Notes on a minibinder for an Arf6 protein

The target is ADP-ribosylation factor-like protein Arf6 from Carpediemonas membranifera, a member of the Arf family of small GTPases. The binder is a minibinder of 65 residues. Structures and outcomes here are all computed; the verdicts on binding reflect how good each interface is predicted to be, and no experiment stands behind them.

Target sequence: MGGIISKGARTAFGPLFKSKKRFQILFVGLESAGKSTIFKWITDRQFVATNPTVGFDMAKHSVKNIDFMMWDLGGQYAIRPQWRHYYTGTFLIVFVVDTANEMAVRDAGAELHNMLRESSLKGVNLLILFNKRDLPNALPEDQVMKLMRLESIRDNQYRCQLTCGLNGEGVEEALTWLVAVAKQGM
Starting binder sequence: MTEEEKKKEILQELIERAKEAKAKAEPGSPKAKRLEILIDFMEFALENGNYLPDLFKAFLERLEQ

In silico complex, binder last:
């Protein structure tokens, strides 16, 4: 193959690489929502080393001619004020929710709405993962949507997706929607 | 020089420093792969004007350890 790189097949690779498109994705969620497990399912465990002061990871996930530049941000209360420094240039936010804990759902809803007050997030796509569906206390989907007041969101396209971080259920469906939305922005 | 222009110059220097570190790393190693990801992110940040030089410097320094 190397000595025949001038053949038509290798010429075809050049145009495909030139059409590559990059999208910034932020993974956010409150402490213990299962965000890191979902992130690992998506990114196949490719990381940059964390900085303990910031407490986040970077990974790239590629699908055909699309690169998703993914930031996994820390969910601890003290770190949340730092999230806004990463909003500029963000295409989509993956917001992970522990749906087996009613207080966690209410807190996540409050935090989501607080985030969406930022003008830099107007028009940003939202992928809201109703996680921990494997647990017996997981709330019904419609109850989670009501508790989080998702019907009041006006400025953002969003999708709710049921997921289980333990077995990866729902993650492929979430990625399919992510790719579809990214293709619309191409 | 404005603060924004300083941030951009620092990011450009960090990109070159990261490329040098990757060139010294074993091809295909975890370190080389992580440096490749970091370079991709810094180049994307440069293109989009959200430079974050202190953030990227902190990551590069840990990878150089």
């Amino acid at each position: 193959m190397g000595g025949i790189i001038s053949k038509g097949a290798r010429t075809a690779f050049g145009p495909l690489f030139k059409s590559k498109k990059r999208f910034q994705i932020l993974f956010v969620g409150l402490e213990s929502a299962g965000k890191s497990t979902i992130f690992k399912w998506i990114t196949d465990r490719q990381f940059v080393a964390t900085n303990p002061t910031v407490g986040f990871d970077m990974a790239k996930h590629s699908v055909k001619n699309i690169d998703f530049m993914m930031w996994d941000l820390g969910g601890q209360y003290a770190i949340r004020p730092q999230w806004r420094h990463y909003y500029t240039g963000t295409f989509l936010i993956v917001f992970v929710v522990d749906t087996a804990n009613e207080m966690a759902v209410r807190d996540a809803g409050a935090e989501l709405h607080n985030m969406l007050r930022e003008s830099s997030l107007k028009g940003v796509n939202l992928l809201i993962l109703f996680n921990k569906r494997d647990l017996p206390n997981a709330l019904p989907e419609d109850q989670v949507m009501k508790l989080m007041r998702l019907e009041s969101i006006r400025d953002n396209q969003y999708r709710c997706q049921l997921t289980c971080g333990l077995n990866g259920e729902g993650v492929e469906e979430a990625l399919t929607w992510l790719v579809a939305v990214a293709k619309q922005g191409m | 020089m404005t603060e924004e222009e300083k941030k951009k110059e620092i990011l450009q220097e960090l990109i070159e420093r990261a490329k040098e570190a990757k060139a010294k790393a074993e091809p295909g190693s975890p370190k080389a792969k992580r440096l490749e990801i970091l370079i991709d992110f810094m180049e994307f940040a440069l293109e989009n004007g959200n430079y974050l030089p202190d953030l990227f410097k902190a990551f590069l320094e840990r990878l150089e350890q």

The starting design lays its second and third helices, and the loop between them, against a face of the target built from strands and nearby loops. On helix 2, binder Phe41 covers target Met58, Ala59, Met69, Met70 and Trp71, while Phe44 sits on target Arg22, Gln24 and Met69. Ile37 rests on target Val48, Leu38 on target Met58, and Asp40 forms a salt bridge with target Lys60. Arg34 hydrogen-bonds to the backbone of target Phe47. In the loop, Asn50 hydrogen-bonds to the backbone of target His85 and Leu52 touches target Tyr86. On helix 3, Leu55, Phe56 and Phe59 fill the nonpolar ground around target Val54, Phe56, Met58 and Trp71, and Arg62 reaches the backbone of target Thr50. This design is the first parent.

The first mutant carries two swaps on helix 2, L38R and F44Y. Its predicted binding is weaker, so the parent stays. Binder Leu38 lies on target Met58, and Arg38 still does. Phe44 touches target Arg22, Gln24 and Met69; Tyr44 keeps the first two, loses Met69 and gains a hydrogen bond to the backbone of target Gly89. A likely reason is that a charged side chain at 38 and a polar hydroxyl at 44 suit the methionines here less well than plain nonpolar groups, though the pair can't be separated.

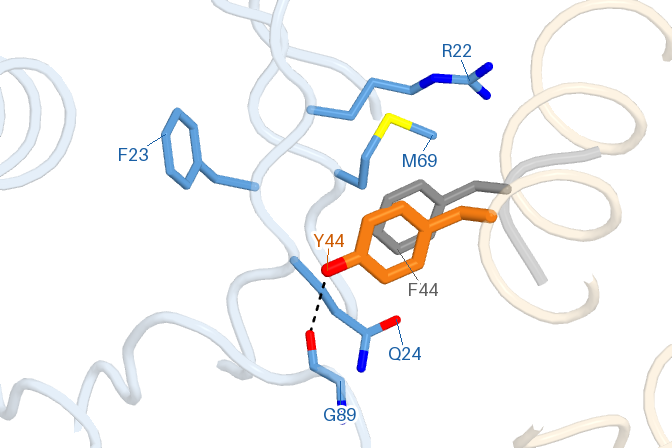
Close-up of F44Y, with the old side chain in gray, the new one in orange and target residues including Arg22, Gln24, Met69 and Gly89 in blue. Each close-up shows one of several predicted models, with close polar atoms joined by dashes; the discussion ignores those that don't recur across predictions.

The next mutant, from the same parent, combines I37W and E47Q, both on helix 2. The pair is predicted to be deleterious, and the parent is unchanged. Binder Ile37 sits on target Val48; Trp37 leaves it for target Phe47, Met58 and Ala59. Glu47 only grazes target Arg22, and Gln47 has no steady contact at all. More contacts at 37 do not bring a better prediction, so the contacts alone don't explain the result; the bulk of tryptophan may be a poor fit.

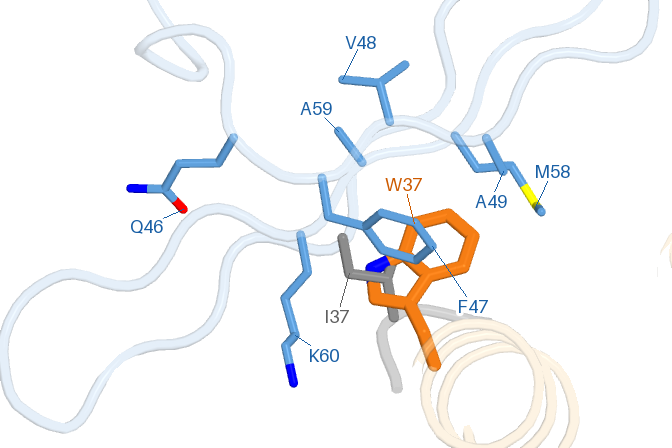
Close-up of I37W with target residues Phe47, Val48, Met58 and Ala59.

F41H on helix 2 and A58S on helix 3 come together in the next mutant. The two swaps are expected to enhance affinity, and both are carried into the new parent. Binder Phe41 covers target Met58, Ala59, Met69, Met70 and Trp71. His41 still covers all of these but Ala59, and now hydrogen-bonds to that residue's backbone. At 58, alanine merely brushes target Asn51, whereas serine hydrogen-bonds to it. Histidine probably works because it keeps an aromatic ring while adding a polar group, but the gain belongs to the pair. Arg34 also picks up hydrogen bonds to the backbone of target Gln46 and Val48.

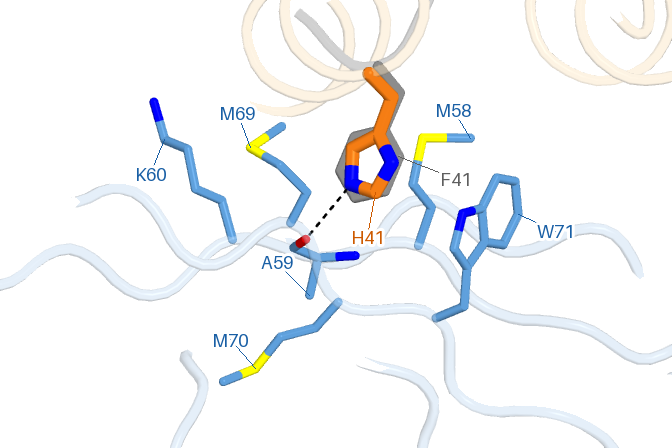
Close-up of F41H with target residues Met58, Ala59, Met69, Met70 and Trp71.

On that parent, the next mutant joins E36Q on helix 2 to L55T at helix 3. Predicted binding is stronger, and both swaps go forward. Binder Glu36 has a salt bridge with target Lys60, which Gln36 gives up, while neighboring Asp40 now packs against that lysine. Leu55 touches target Val54, Trp71 and Tyr86; Thr55 lets go of Val54 but holds the other two and adds a hydrogen bond to Tyr86. That new bond is a plausible source of the gain, since threonine can pair with a tyrosine hydroxyl and leucine cannot. What E36Q contributes is unclear.

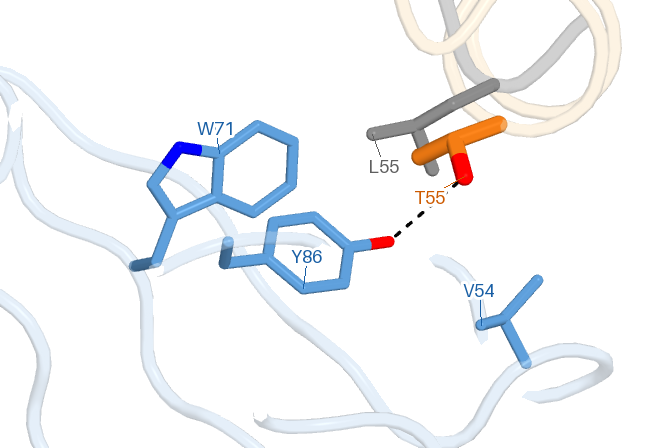
Close-up of L55T with target residues Val54, Trp71 and Tyr86.

I37V on helix 2 and R62E on helix 3 make up the next mutant. The combination is predicted to be advantageous, and it becomes the parent. By now binder Ile37 lies on target Phe47, Met58 and Ala59; the smaller Val37 keeps all three and also meets Lys60. Arg62 hydrogen-bonds to the backbone of target Thr50 and touches Asn51 and Pro52, while Glu62 retains only Asn51. Nearby, binder Lys33 and Arg34 gain contacts with target Gln46. A compact nonpolar side chain seems to be enough at 37, but neither swap is tested alone.

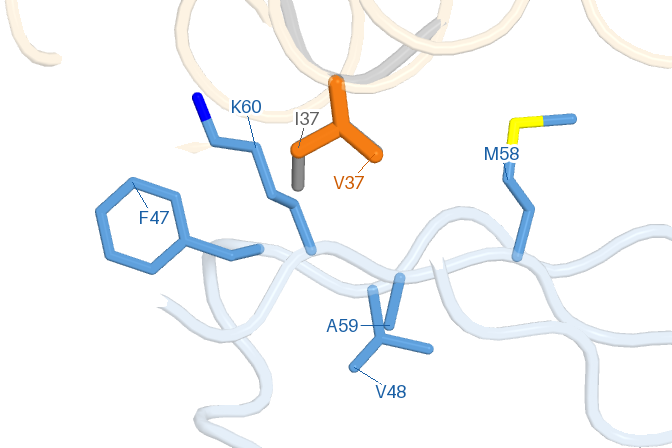
Close-up of I37V with target residues Phe47, Met58, Ala59 and Lys60.

The following mutant pairs D40F on helix 2 with L52F in the loop. It is predicted to be severely damaging, and the parent stands. In the parent, binder Asp40 forms salt bridges with target Arg22 and Lys60, and Leu52 rests on target His85 and Tyr86. With both phenylalanines in place the computed complex is too uncertain for any new contact to be read. The loss of a negative charge facing two positive ones is a reasonable suspect.

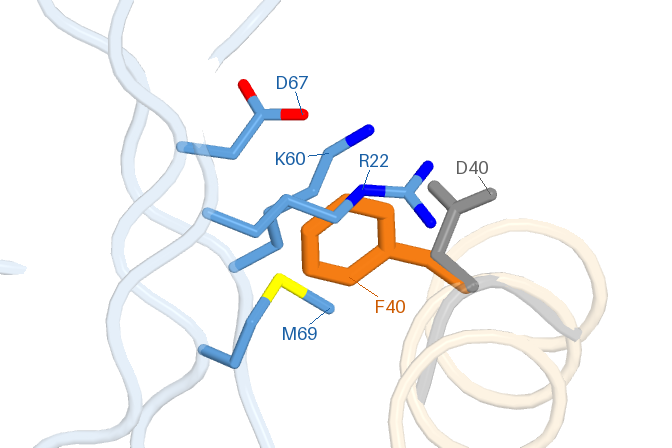
Close-up of D40F, the variant laid onto the earlier design's pose, with target residues Arg22, Lys60, Asp67 and Met69.

D40N and L52P alter the same two binder positions in the next mutant. A large drop in affinity is expected, and the parent doesn't change. Once more the model settles on no trustworthy placement, so the salt bridges of Asp40 and the contacts of Leu52 have no readable replacement. Asparagine is close to aspartate in size but uncharged, which again points to charge; proline in the loop could also be at fault.

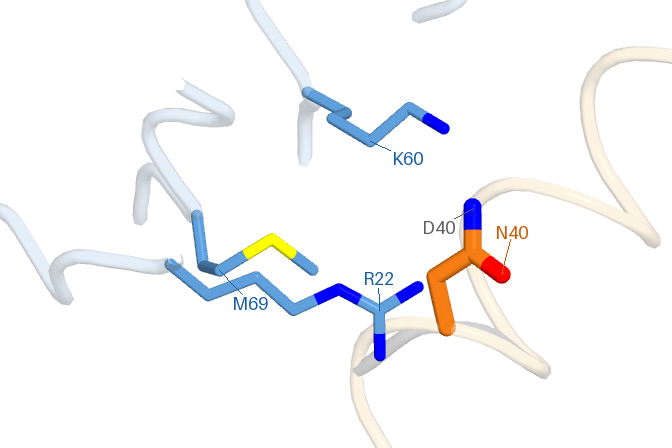
Close-up of D40N, the variant laid onto the earlier design's pose, with target residues Arg22, Lys60 and Met69.

Next come P30Q and R34W, both on helix 2. Predicted binding is far weaker, and the parent is kept. Binder Pro30 scarcely meets target Gln46, but Arg34 hydrogen-bonds to the backbone of target Arg45 and Val48 and lies along Gln46 and Val48. The mutant's placement can't be relied on, so its own contacts stay unknown. Tryptophan lacks arginine's charge and has less capacity for hydrogen bonds, which may matter beside exposed backbone.

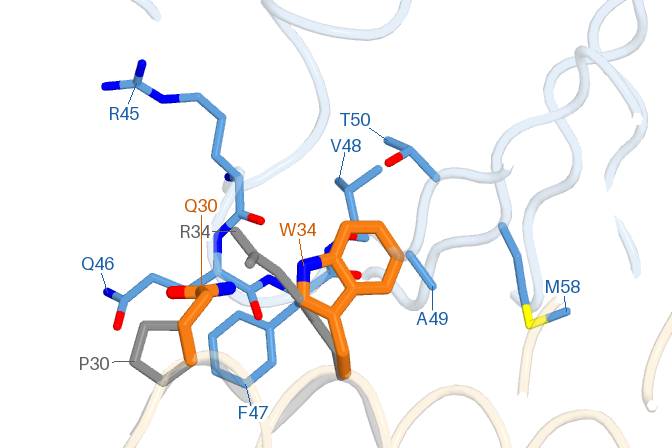
Close-up of R34W and P30Q, the variant laid onto the earlier design's pose, with target residues Arg45, Gln46, Phe47 and Val48.

E43A and F44R, neighbors on helix 2, form the next mutant. Together they are predicted to be strongly deleterious, leaving the parent as it was. Binder Glu43 has only a marginal contact with target Arg22; Phe44 covers target Arg22, Gln24 and Met69. No dependable complex is computed for the mutant. Arginine at 44 would put a positive charge near target Arg22 and take a nonpolar ring away from Met69, a likely handicap.

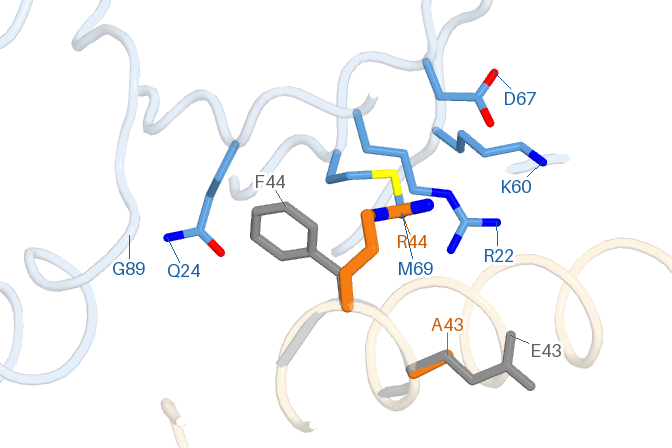
Close-up of F44R and E43A, the variant laid onto the earlier design's pose, with target residues Arg22, Gln24 and Met69.

Another mutant changes position 44 again, with F44L alongside N48F near the end of helix 2. The pair is expected to reduce affinity greatly, and the parent holds. Leucine is nonpolar like phenylalanine but has no ring to lay over target Arg22, Gln24 and Met69. Binder Asn48 has just a light contact with target Thr88 and Gly89, where phenylalanine is much bulkier. The modelled pose is too doubtful to say which swap does the harm.

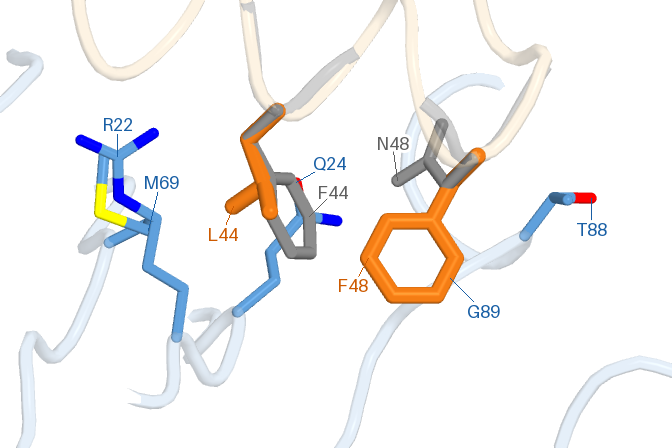
Close-up of F44L and N48F, the variant laid onto the earlier design's pose, with target residues Arg22, Gln24, Met69, Thr88 and Gly89.

D40A on helix 2 and L63M on helix 3 are the swaps in the next mutant. Predicted binding is much weaker, and the parent remains. Here the binder settles in a different pose: Ala40 has only faint contact with target Asn51 and Met58, and the salt bridges to Arg22 and Lys60 are gone. Binder Leu63 hardly meets target Ala49 to begin with, and Met63 has no steady contact. Alanine can't supply the lost charge, so D40A is the more likely cause, though not a proven one.

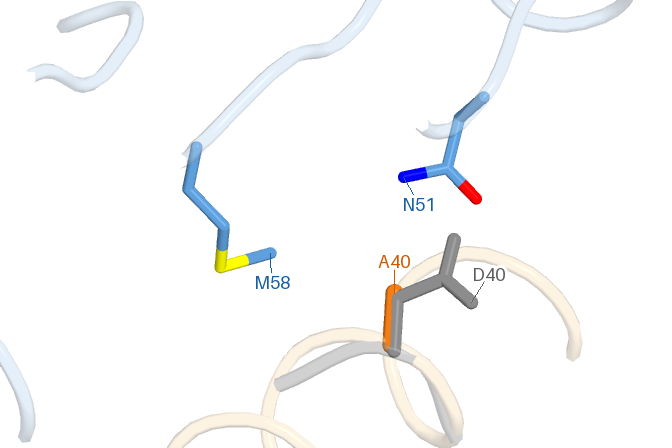
Close-up of D40A, the old binder laid onto the new pose, with target residues Asn51 and Met58.

The next mutant has V37F on helix 2 and F56L on helix 3. It is predicted to be highly damaging, and the parent stays put. Binder Val37 touches target Phe47, Met58, Ala59 and Lys60, while Phe56 sits on target Met58 and Trp71. The complex can't be placed with confidence, so the new contacts are unknown. Phenylalanine may be too large at 37, and leucine gives up an aromatic ring at 56; either could be to blame.

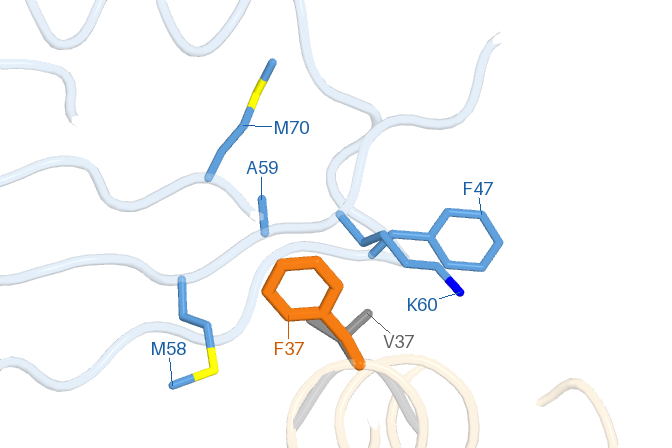
Close-up of V37F, the variant laid onto the earlier design's pose, with target residues Phe47, Met58, Ala59 and Lys60.

H41F, which restores the starting residue on helix 2, is joined by E62K on helix 3. The mutant is predicted to bind less well, and the parent is retained. Phe41 regains its contact with target Ala59 and keeps Met58, Met69, Met70 and Trp71, but has no hydrogen bond to the Ala59 backbone. Lys62 trades target Asn51 for Pro52. Binder Lys33 also loses its hold on target Gln46. The missing polar contact at 41 probably counts against the swap.

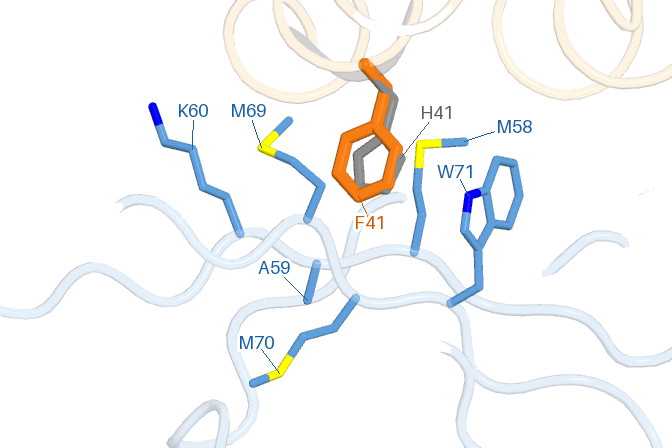
Close-up of H41F with target residues Met58, Ala59, Met69, Met70 and Trp71.

D40Y on helix 2 is tried with F59N on helix 3. The outcome is a predicted loss of binding on a large scale, and the parent is unaltered. Binder Phe59 is deeply engaged, touching target Ala49, Thr50, Asn51, Phe56, Asp57, Met58 and Trp71. No reliable arrangement emerges for the mutant. Tyr40 lacks the charge that meets target Arg22 and Lys60, and Asn59 is small and polar where a broad nonpolar ring had been; both plausibly hurt.

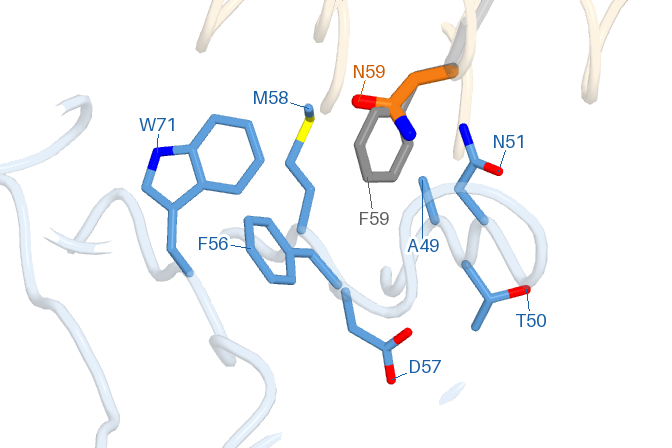
Close-up of F59N, the variant laid onto the earlier design's pose, with target residues Ala49, Thr50, Asn51, Phe56, Asp57, Met58 and Trp71.

H41F returns in the next mutant, this time with F59Y on helix 3. Affinity is expected to fall sharply, and the parent is kept. Phe41 again lacks the hydrogen bond to the backbone of target Ala59. Tyr59 holds target Thr50 and Met58 and gains Val54, but loses Ala49, Asn51, Phe56, Asp57 and Trp71. The added hydroxyl may be unwelcome among these mostly nonpolar neighbors, while the share owed to each swap stays open.

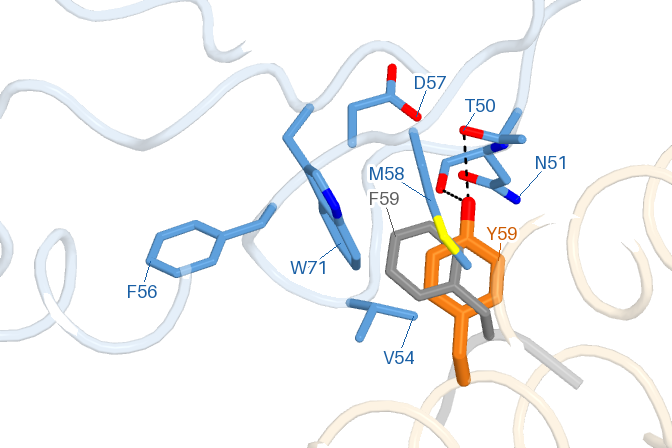
Close-up of F59Y with target residues Thr50, Asn51, Val54, Phe56, Asp57, Met58 and Trp71.

The parent still standing is the overall best, and it is predicted to bind far better than the starting design. It carries E36Q, I37V, F41H, L55T, A58S and R62E.

Final binder sequence: MTEEEKKKEILQELIERAKEAKAKAEPGSPKAKRLQVLIDHMEFALENGNYLPDTFKSFLEELEQ

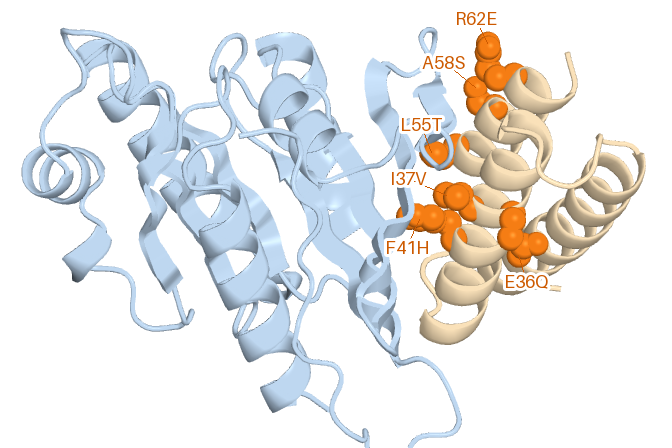
The whole final complex, with the target in pale blue, the binder in pale orange and the side chains that differ from the start as orange spheres.

What the predictions favor for this target is a mostly nonpolar core with well-placed polar contacts around it. Position 40 wants a negative charge facing target Arg22 and Lys60: phenylalanine, asparagine, alanine and tyrosine all fare far worse there, though always with a second swap. Position 44 favors phenylalanine over tyrosine, arginine or leucine, and position 59 favors it over asparagine or tyrosine, with the same caution about partners. Position 37 suits a small nonpolar side chain such as valine; tryptophan and phenylalanine both appear in weaker mutants. Position 41 favors histidine, a ring that can also hydrogen-bond, over phenylalanine. Threonine at 55 and serine at 58 add hydrogen bonds to target Tyr86 and Asn51, and arginine at 34 is best left to hold the target's backbone. Glutamate at 62 appears in the best design, but its own effect is unresolved, as is that of glutamine at 36. The changes to avoid are removing the charge at 40, crowding 37 with a large ring, and putting polar or charged groups in place of the phenylalanines at 44 and 59.